Interviewer: What is the target, and where does the binder meet it?

Designer: It is a transcriptional regulator from Thermodesulfobacteriota, possibly just one domain of it. The site is mostly helical, with a short loop, and mixes hydrophobic side chains with polar and charged ones. Every structure and binding effect here is predicted by computer, and none is measured in a laboratory.

Interviewer: The target sequence is: MSQRAVEHCIGRLITDDQFRRMAGVSLSRACLQAGIDLTPAEINLLSLLDLGSLAQVSLCLDPGLHRTARRVGQ

The starting antibody Fv is: VH: QVQLQQPGTELVKPGASVKLSCKASGYDFNMHEMHWVKQRPGQGLEWIGHILALLDLINYNEKFKRMATLTVDKSSSTAYMQLSSLTSEDSAVYYCARAKVIMAGAMDYWGQGTSVTVSS VL: EIQMTQTTSSLSASLGDRVTISCRASQDILEYLNWYQQKPDGTVKLLIYYTDVLYSGVPSRFSGSGSGTDYSLTISNLEQEDIATYFCQQKLSLPPTFGGGTKLEIK

Structure prediction before any mutation:
Amino acid sequence: MSQRAVEHCIGRLITDDQFRRMAGVSLSRACLQAGIDLTPAEINLLSLLDLGSLAQVSLCLDPGLHRTARRVGQ
Amino acid sequence: QVQLQQPGTELVKPGASVKLSCKASGYDFNMHEMHWVKQRPGQGLEWIGHILALLDLINYNEKFKRMATLTVDKSSSTAYMQLSSLTSEDSAVYYCARAKVIMAGAMDYWGQGTSVTVSS
Amino acid sequence: EIQMTQTTSSLSASLGDRVTISCRASQDILEYLNWYQQKPDGTVKLLIYYTDVLYSGVPSRFSGSGSGTDYSLTISNLEQEDIATYFCQQKLSLPPTFGGGTKLEIK
């Protein structure tokens, strides 16, 4: 479902440093690699997100909420 | 093909105002930020502000907030910056530059710049 | 606001050389660091964004690196067309700020 996919993408942008970095290069490619199914319209709108602000929020999370480097190899 | 067209020169008198234009083509104007950057002769770059046309979202550098006003005309894909109460310190080249928010705010296309000269 | 410092204002090198231009931030910028090239005629182009991602159409002899507060741009196999001034820029937070620039000249 598109709502679940949008929620997954935003959550991943906060919790996963590698996903967020890939999104800064290409959000559509990052989503494809992560199995997150977004429409072109959703990709365009989510491309208005300020990843620097999300990265700063990510620094305040408990370490257990971060995805690890092992996840990058998946 | 992305293009940002700016007039080449503007001559103005101290205390006057000038409205600089930046006409965009070749991309979705509403989905990108338009930034304005000042460069005095032989000096570095200073960010003035940006506008995201889709949301009419505007941010200014506090240094320029009292003298610069950013607007857009969405129908002509044109960004404007009005500079008011000009002094000789405002003589500079003024660039417009496009940025996509998610690309670390990188300004990937720049206009040629407008050279503004403030002289008595 | 975050200050960006390029301590080397001018750099002279020979064709074919490898040069490195440094940029330091006043605080951690989480790799939200971009590099621009300004030619003598005033033309400005994006080279690298997000520290090390090469922009489309930029020659592969350009590369970026860094983390935290310390960043660098490397130009390998220097060519005549690389005569320019190079600026770093942070966009972690507003206002985005630029380094003072490093002017590269060919010997």

How do we tell their residues apart?

Designer: HC and LC mark the binder's heavy and light chains, numbered sequentially along each chain. Residues without either label belong to the target. The site runs through helical stretches around Arg21, Leu48 and Ala55, with Leu49 and Asp50 in the loop.

Interviewer: What happens with LC Tyr50Asn + LC Asp52Glu, both in CDR-L2?

Designer: This design is expected to be a weaker binder than the start. LC Asp52 forms a salt bridge with the target's Arg21, while the glutamate finds no lasting partner. LC Tyr50 grazes Arg21, and the asparagine grazes Gly24 instead. Glutamate keeps the charge but is one carbon longer, which may misplace it, though the two swaps cannot be separated.

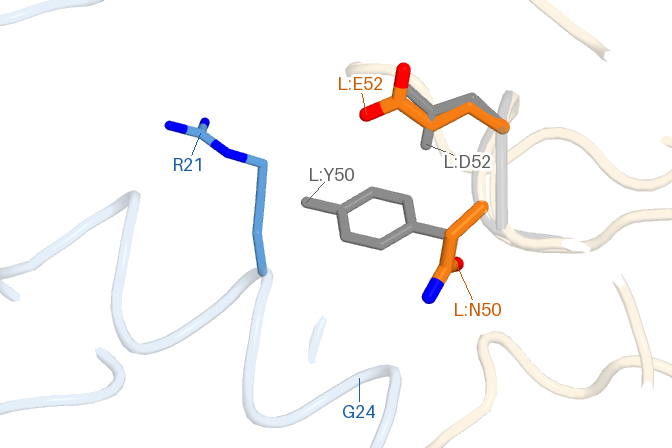
LC Tyr50Asn + LC Asp52Glu near target Arg21 and Gly24, with old side chains in gray, new ones in orange and target residues in blue. Each close-up shows one of several predicted models, with close polar atoms joined by dashes; only those that persist from model to model count as bonds in the text.

Interviewer: And HC Ile102Trp, in CDR-H3?

Designer: The swap is predicted to be harmful. The isoleucine nestles against Ala23, Leu27, Ser47 and Leu51, and its backbone hydrogen-bonds to that of Ser47. Tryptophan reaches Gly24 and Leu46 but loses Ala23 and the hydrogen bond. HC Met31 also leaves Leu48, and LC Val53 leaves Val25, suggesting that the bulky ring shifts the binder.

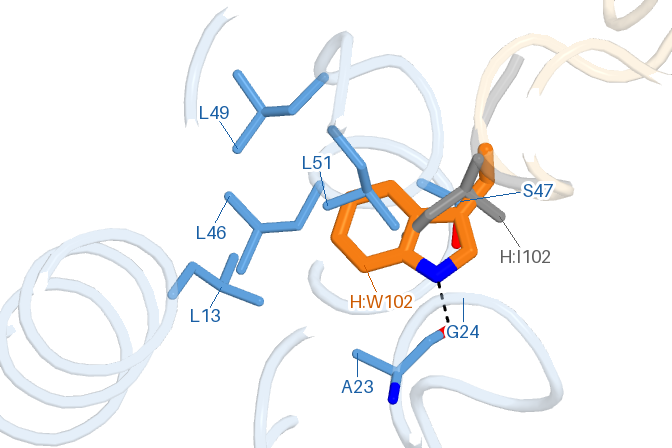
HC Ile102Trp among target Ala23, Gly24, Leu46, Ser47 and Leu51.

Interviewer: How about HC Met31Val + LC Leu30Met, in the first CDR of each chain?

Designer: We expect a weaker binder. HC Met31 lies against Asn44 and Leu48, whereas the shorter valine only brushes Leu48. In CDR-L1, methionine keeps the leucine's contacts with Ala55 and Leu59. Lost reach on the heavy chain is a plausible cause, but either swap could contribute.

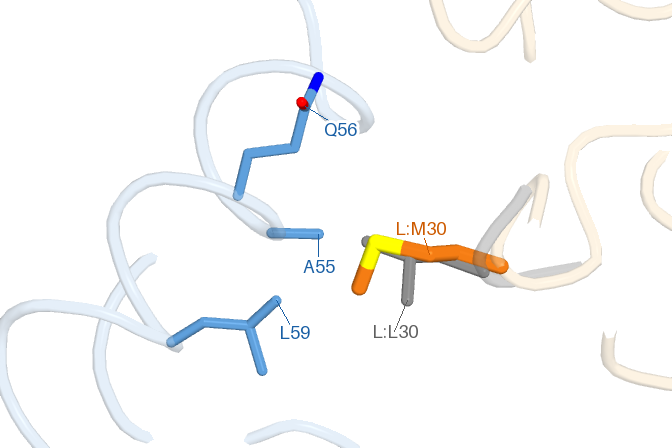
LC Leu30Met beside target Ala55, Gln56 and Leu59.

Interviewer: What does HC Ile102Leu + HC Met103Thr do in CDR-H3?

Designer: The pair is predicted to be harmful. Leucine still meets Leu27, Ser47 and Leu51, but the Ala23 contact and the backbone bond to Ser47 disappear. HC position 103 skims Gly24 with either side chain. Isoleucine branches closer to the backbone than leucine does, which may help set the loop's shape.

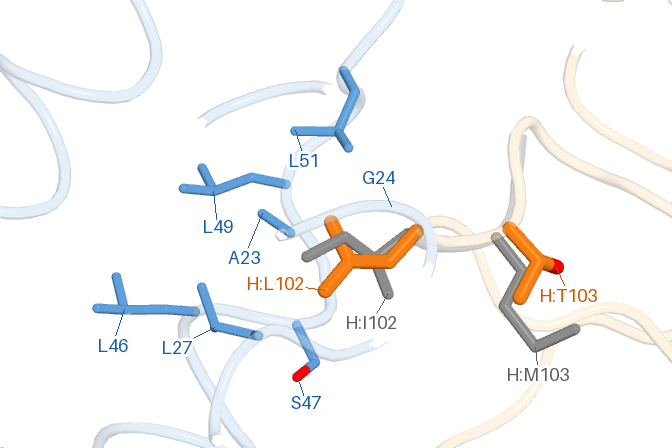
HC Ile102Leu + HC Met103Thr near target Ala23, Gly24, Leu27, Ser47 and Leu51.

Interviewer: Suppose HC Ile102Leu comes with a CDR-L3 swap, as HC Ile102Leu + LC Leu92Phe?

Designer: That design is expected to be a much weaker binder. The model cannot place it reliably, so there are no new contacts to read. Beforehand, LC Leu92 rests on Gly52 and Gln56. Since the previous design still docks with HC Leu102, I suspect the phenylalanine crowds that helix.

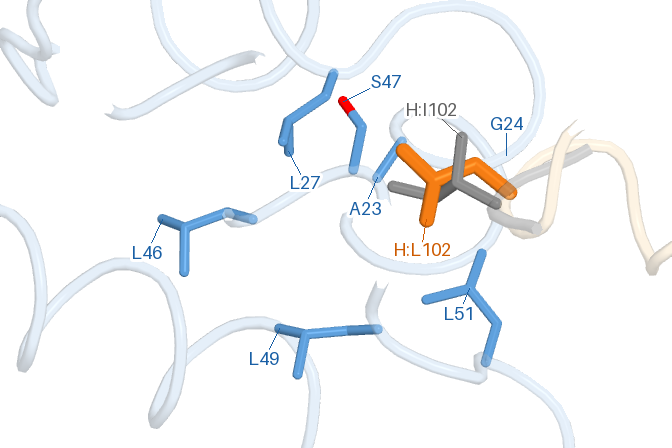
HC Ile102Leu with target Ala23, Leu27, Ser47 and Leu51.

Interviewer: What about LC Leu30Val alone?

Designer: It is predicted to be harmful. Leucine spans Ala55 and Leu59, while valine touches only Leu59. LC Leu92 gains a backbone hydrogen bond to Gln56, but apparently that does not repay the lost hydrophobic contact.

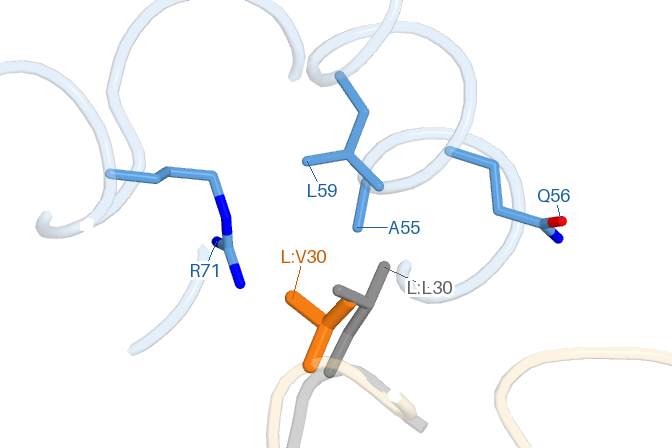
LC Leu30Val near target Ala55, Gln56 and Leu59.

Interviewer: And HC Val101Ile + LC Leu30Phe, in CDR-H3 and CDR-L1?

Designer: A far weaker binder is expected, and no trustworthy arrangement of the complex emerges. In the start, HC Val101 sits against Leu48 and Asp50, and LC Leu30 against Ala55 and Leu59. Both swaps add bulk where the surfaces already meet, so crowding at either place is possible.

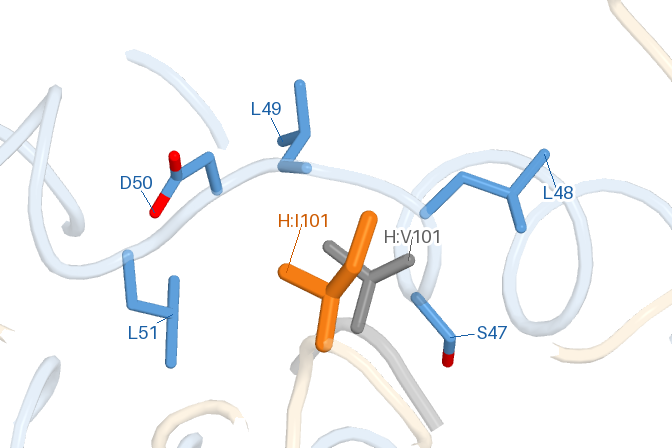
HC Val101Ile beside target Leu48, Leu49 and Asp50.

Interviewer: How does LC Tyr32Glu + LC Asp52Gln fare, in CDR-L1 and CDR-L2?

Designer: The combination is predicted to be very harmful, and it leaves the binder's position uncertain. LC Tyr32 covers Leu51, Gly52 and Ala55 and hydrogen-bonds to the Leu51 backbone. Glutamate would bring a charge to that nonpolar patch, while glutamine removes the charge that pairs with Arg21. Either could be costly.

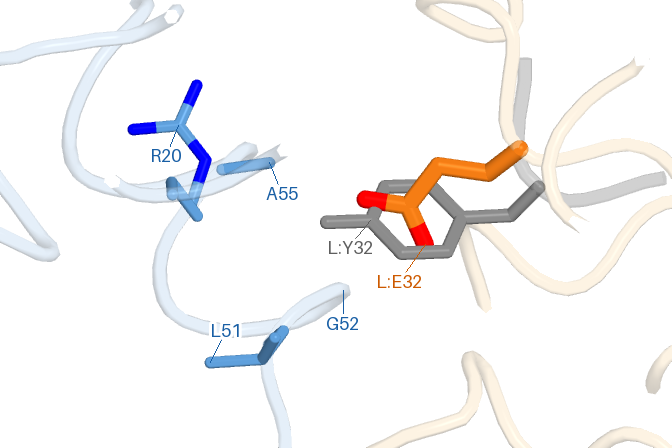
LC Tyr32Glu with target Arg20, Leu51, Gly52 and Ala55.

Interviewer: What about LC Tyr32Phe alone?

Designer: This is expected to be a stronger binder, and it replaces the start as the best design so far. The ring still covers Leu51, Gly52 and Ala55, although the hydrogen bond goes with the hydroxyl. Burying a hydroxyl means stripping away its water, and perhaps that bond does not cover the cost.

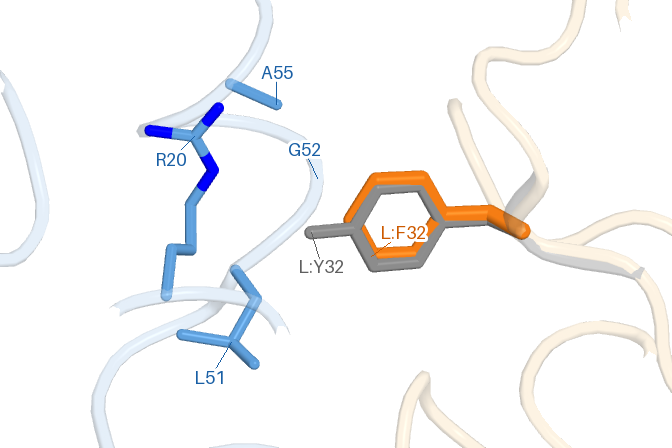
LC Tyr32Phe with target Arg20, Leu51, Gly52 and Ala55.

Interviewer: With LC Phe32 carried forward, what does LC Leu30Ala do?

Designer: It is predicted to be very harmful. Alanine keeps no stable contact where leucine reaches both Ala55 and Leu59. Together with the valine result, this suggests the position needs enough hydrophobic length to cross the gap.

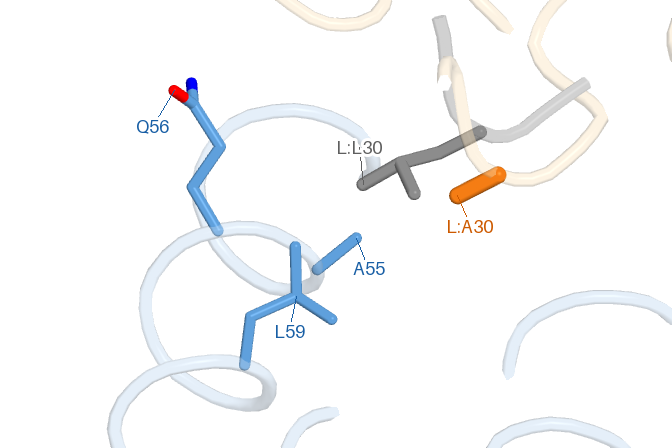
LC Leu30Ala facing target Ala55, Gln56 and Leu59.

Interviewer: And LC Phe32Ile?

Designer: Against the best design so far, it is expected to be a much weaker binder. Isoleucine only brushes Leu51, Gly52 and Ala55, and a new contact between LC Tyr50 and Leu51 does not compensate. Glycine and alanine leave a shallow surface on the helix, which a flat ring probably covers better than a branched chain.

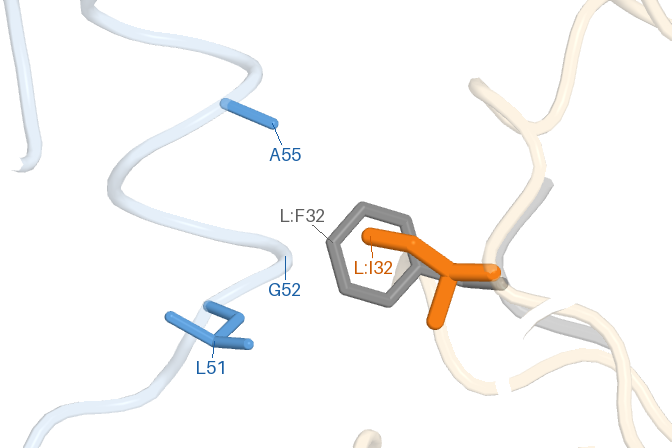
LC Phe32Ile over target Leu51, Gly52 and Ala55.

Interviewer: What comes of LC Lys91Ala, in CDR-L3?

Designer: The prediction is that it is harmful. In the best design so far, the lysine forms a salt bridge with Asp50 in the target's loop. Alanine has neither the charge nor the reach and holds no contact, which likely explains the loss.

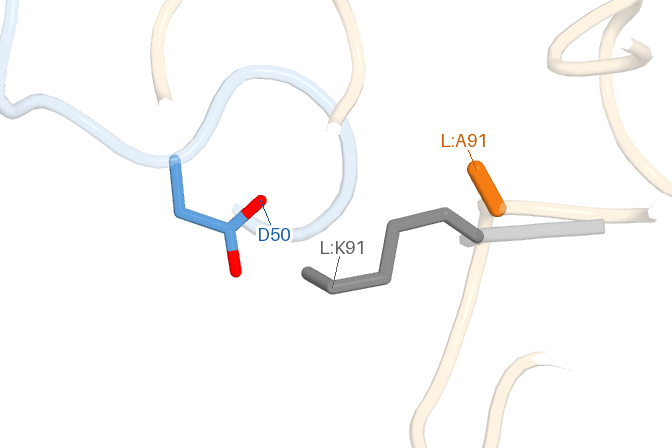
LC Lys91Ala near target Asp50.

Interviewer: How about LC Tyr49Asp + LC Asp52Glu, in the framework and CDR-L2?

Designer: That should be a far weaker binder, by the predictions. LC Tyr49 grazes Gly24 and Val25, and the aspartate grazes only Gly24. Glutamate again fails to keep the Arg21 salt bridge. Elsewhere, HC Leu52 loses Leu48, HC Val101 loses Asp50, and LC Tyr50 loses a backbone hydrogen bond to Arg21. Adding negative charge near an arginine seems to be no substitute for placing it precisely.

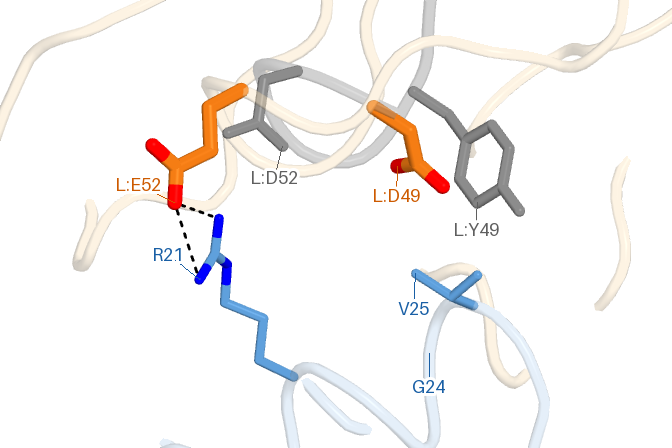
LC Tyr49Asp + LC Asp52Glu near target Arg21, Gly24 and Val25.

Interviewer: What does HC Leu52Pro do in CDR-H2?

Designer: It is predicted to be strongly harmful. The leucine presses against Leu48, and proline makes no lasting contact. Proline also restricts the backbone, so an altered loop shape may add to the cost of the missing hydrophobic contact.

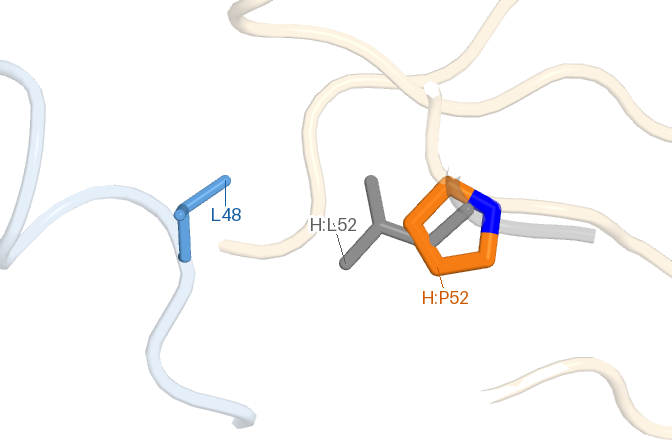
HC Leu52Pro beside target Leu48.

Interviewer: And LC Leu30Ser + LC Phe32Tyr?

Designer: The expectation is a much weaker binder, with no dependable placement on the target. Tyrosine undoes the earlier gain over Leu51, Gly52 and Ala55, but the starting design docks with it. That points toward the serine, which is short like alanine, and polar too, where leucine meets Ala55 and Leu59.

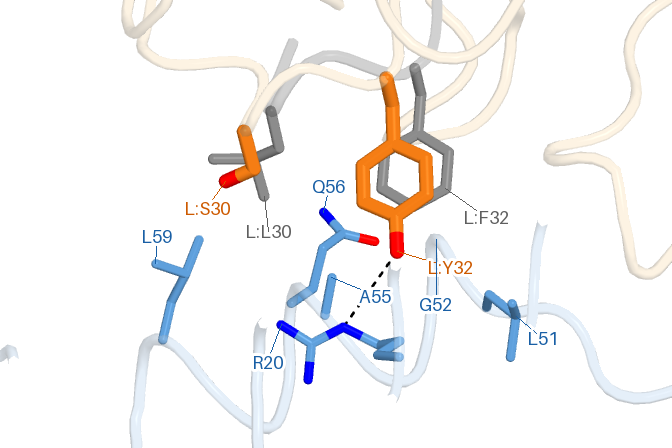
LC Leu30Ser + LC Phe32Tyr with target Leu51, Gly52, Ala55 and Leu59.

Interviewer: What about HC Lys100Ile + LC Glu31Leu, in CDR-H3 and CDR-L1?

Designer: The pair is predicted to be helpful, and both swaps join LC Phe32 in the best design so far. HC Lys100 brushes Ser47, while the isoleucine has no regular target contact. LC Glu31 trades a salt bridge with Arg21 for a leucine lying against the same residue. Arginine's carbon chain can offer a hydrophobic surface, and LC Asp52 still pairs with its charge. The contacts do not settle which swap brings the gain.

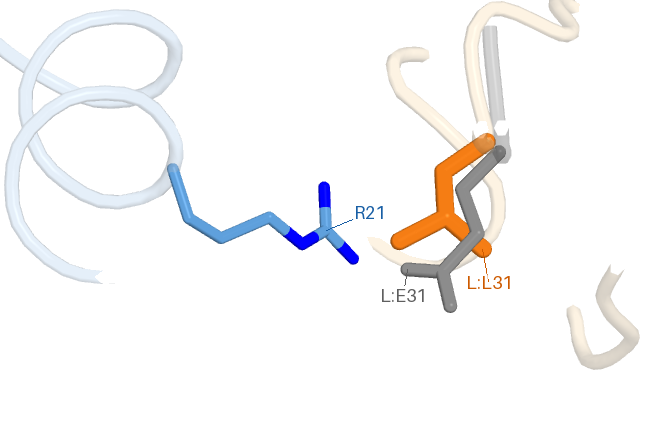
LC Glu31Leu beside target Arg21.

Interviewer: From there, how does HC Met103Ile + LC Leu31Phe fare?

Designer: It is expected to be a far weaker binder. The isoleucine skims Leu51 as well as Gly24, and phenylalanine lies against Arg21 as leucine does. HC Val101 loses its contact with Asp50, but these small changes do not explain so large a drop.

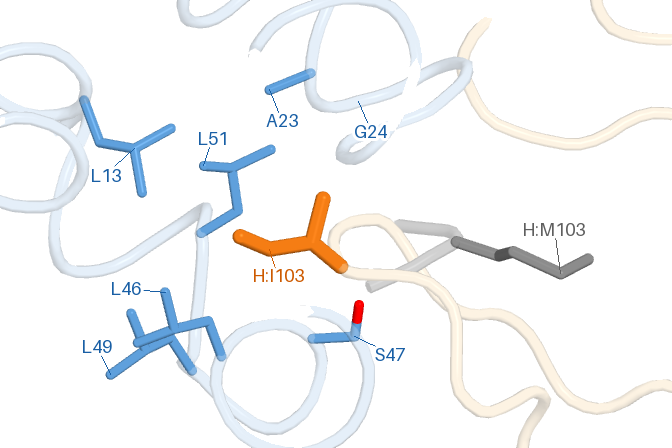
HC Met103Ile near target Ala23, Gly24 and Leu51, with the old binder laid onto the new pose.

Interviewer: Which design is best overall?

Designer: The one carrying HC Lys100Ile + LC Glu31Leu + LC Tyr32Phe. It is expected to be a much stronger binder than the start, and its interface is modelled with confidence.

Its sequence is: VH: QVQLQQPGTELVKPGASVKLSCKASGYDFNMHEMHWVKQRPGQGLEWIGHILALLDLINYNEKFKRMATLTVDKSSSTAYMQLSSLTSEDSAVYYCARAIVIMAGAMDYWGQGTSVTVSS VL: EIQMTQTTSSLSASLGDRVTISCRASQDILLFLNWYQQKPDGTVKLLIYYTDVLYSGVPSRFSGSGSGTDYSLTISNLEQEDIATYFCQQKLSLPPTFGGGTKLEIK

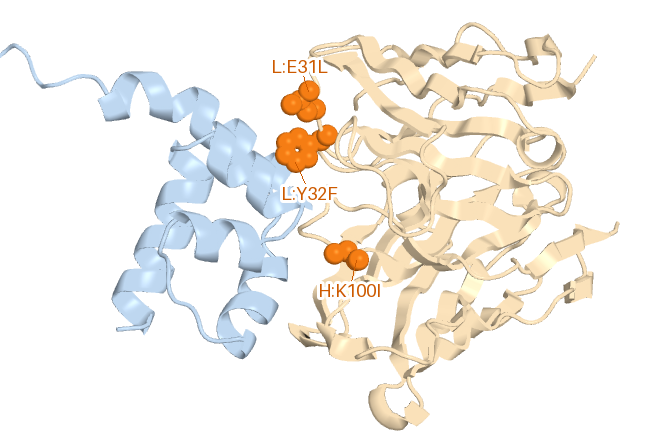
The whole final complex, with the target in pale blue, the binder in pale orange and the side chains that differ from the start as orange spheres.

Interviewer: So what does this target want from a binder?

Designer: The predictions favor closely fitted hydrophobic side chains. On the light chain, that means phenylalanine at LC 32 over Leu51, Gly52 and Ala55, leucine at LC 30 reaching Ala55 and Leu59, and leucine at LC 92 against Gly52 and Gln56. On the heavy chain, they favor HC Ile102 against Ser47 and Leu51 with its backbone hydrogen bond, and HC Leu52 and HC Val101 on Leu48. HC Met31 ends up against Asn44 and Leu45.

They also favor keeping two salt bridges, LC Asp52 with Arg21 and LC Lys91 with Asp50. LC Leu31 against Arg21 and HC Ile100 are supported only as a pair.

The predictions argue against shortening LC 30, losing the ring at LC 32, putting tryptophan at HC 102 or proline at HC 52, and removing the lysine at LC 91. Glutamate at LC 52, leucine at HC 102 and phenylalanine at LC 30, 31 or 92 also look unfavorable, though each appears only alongside another swap.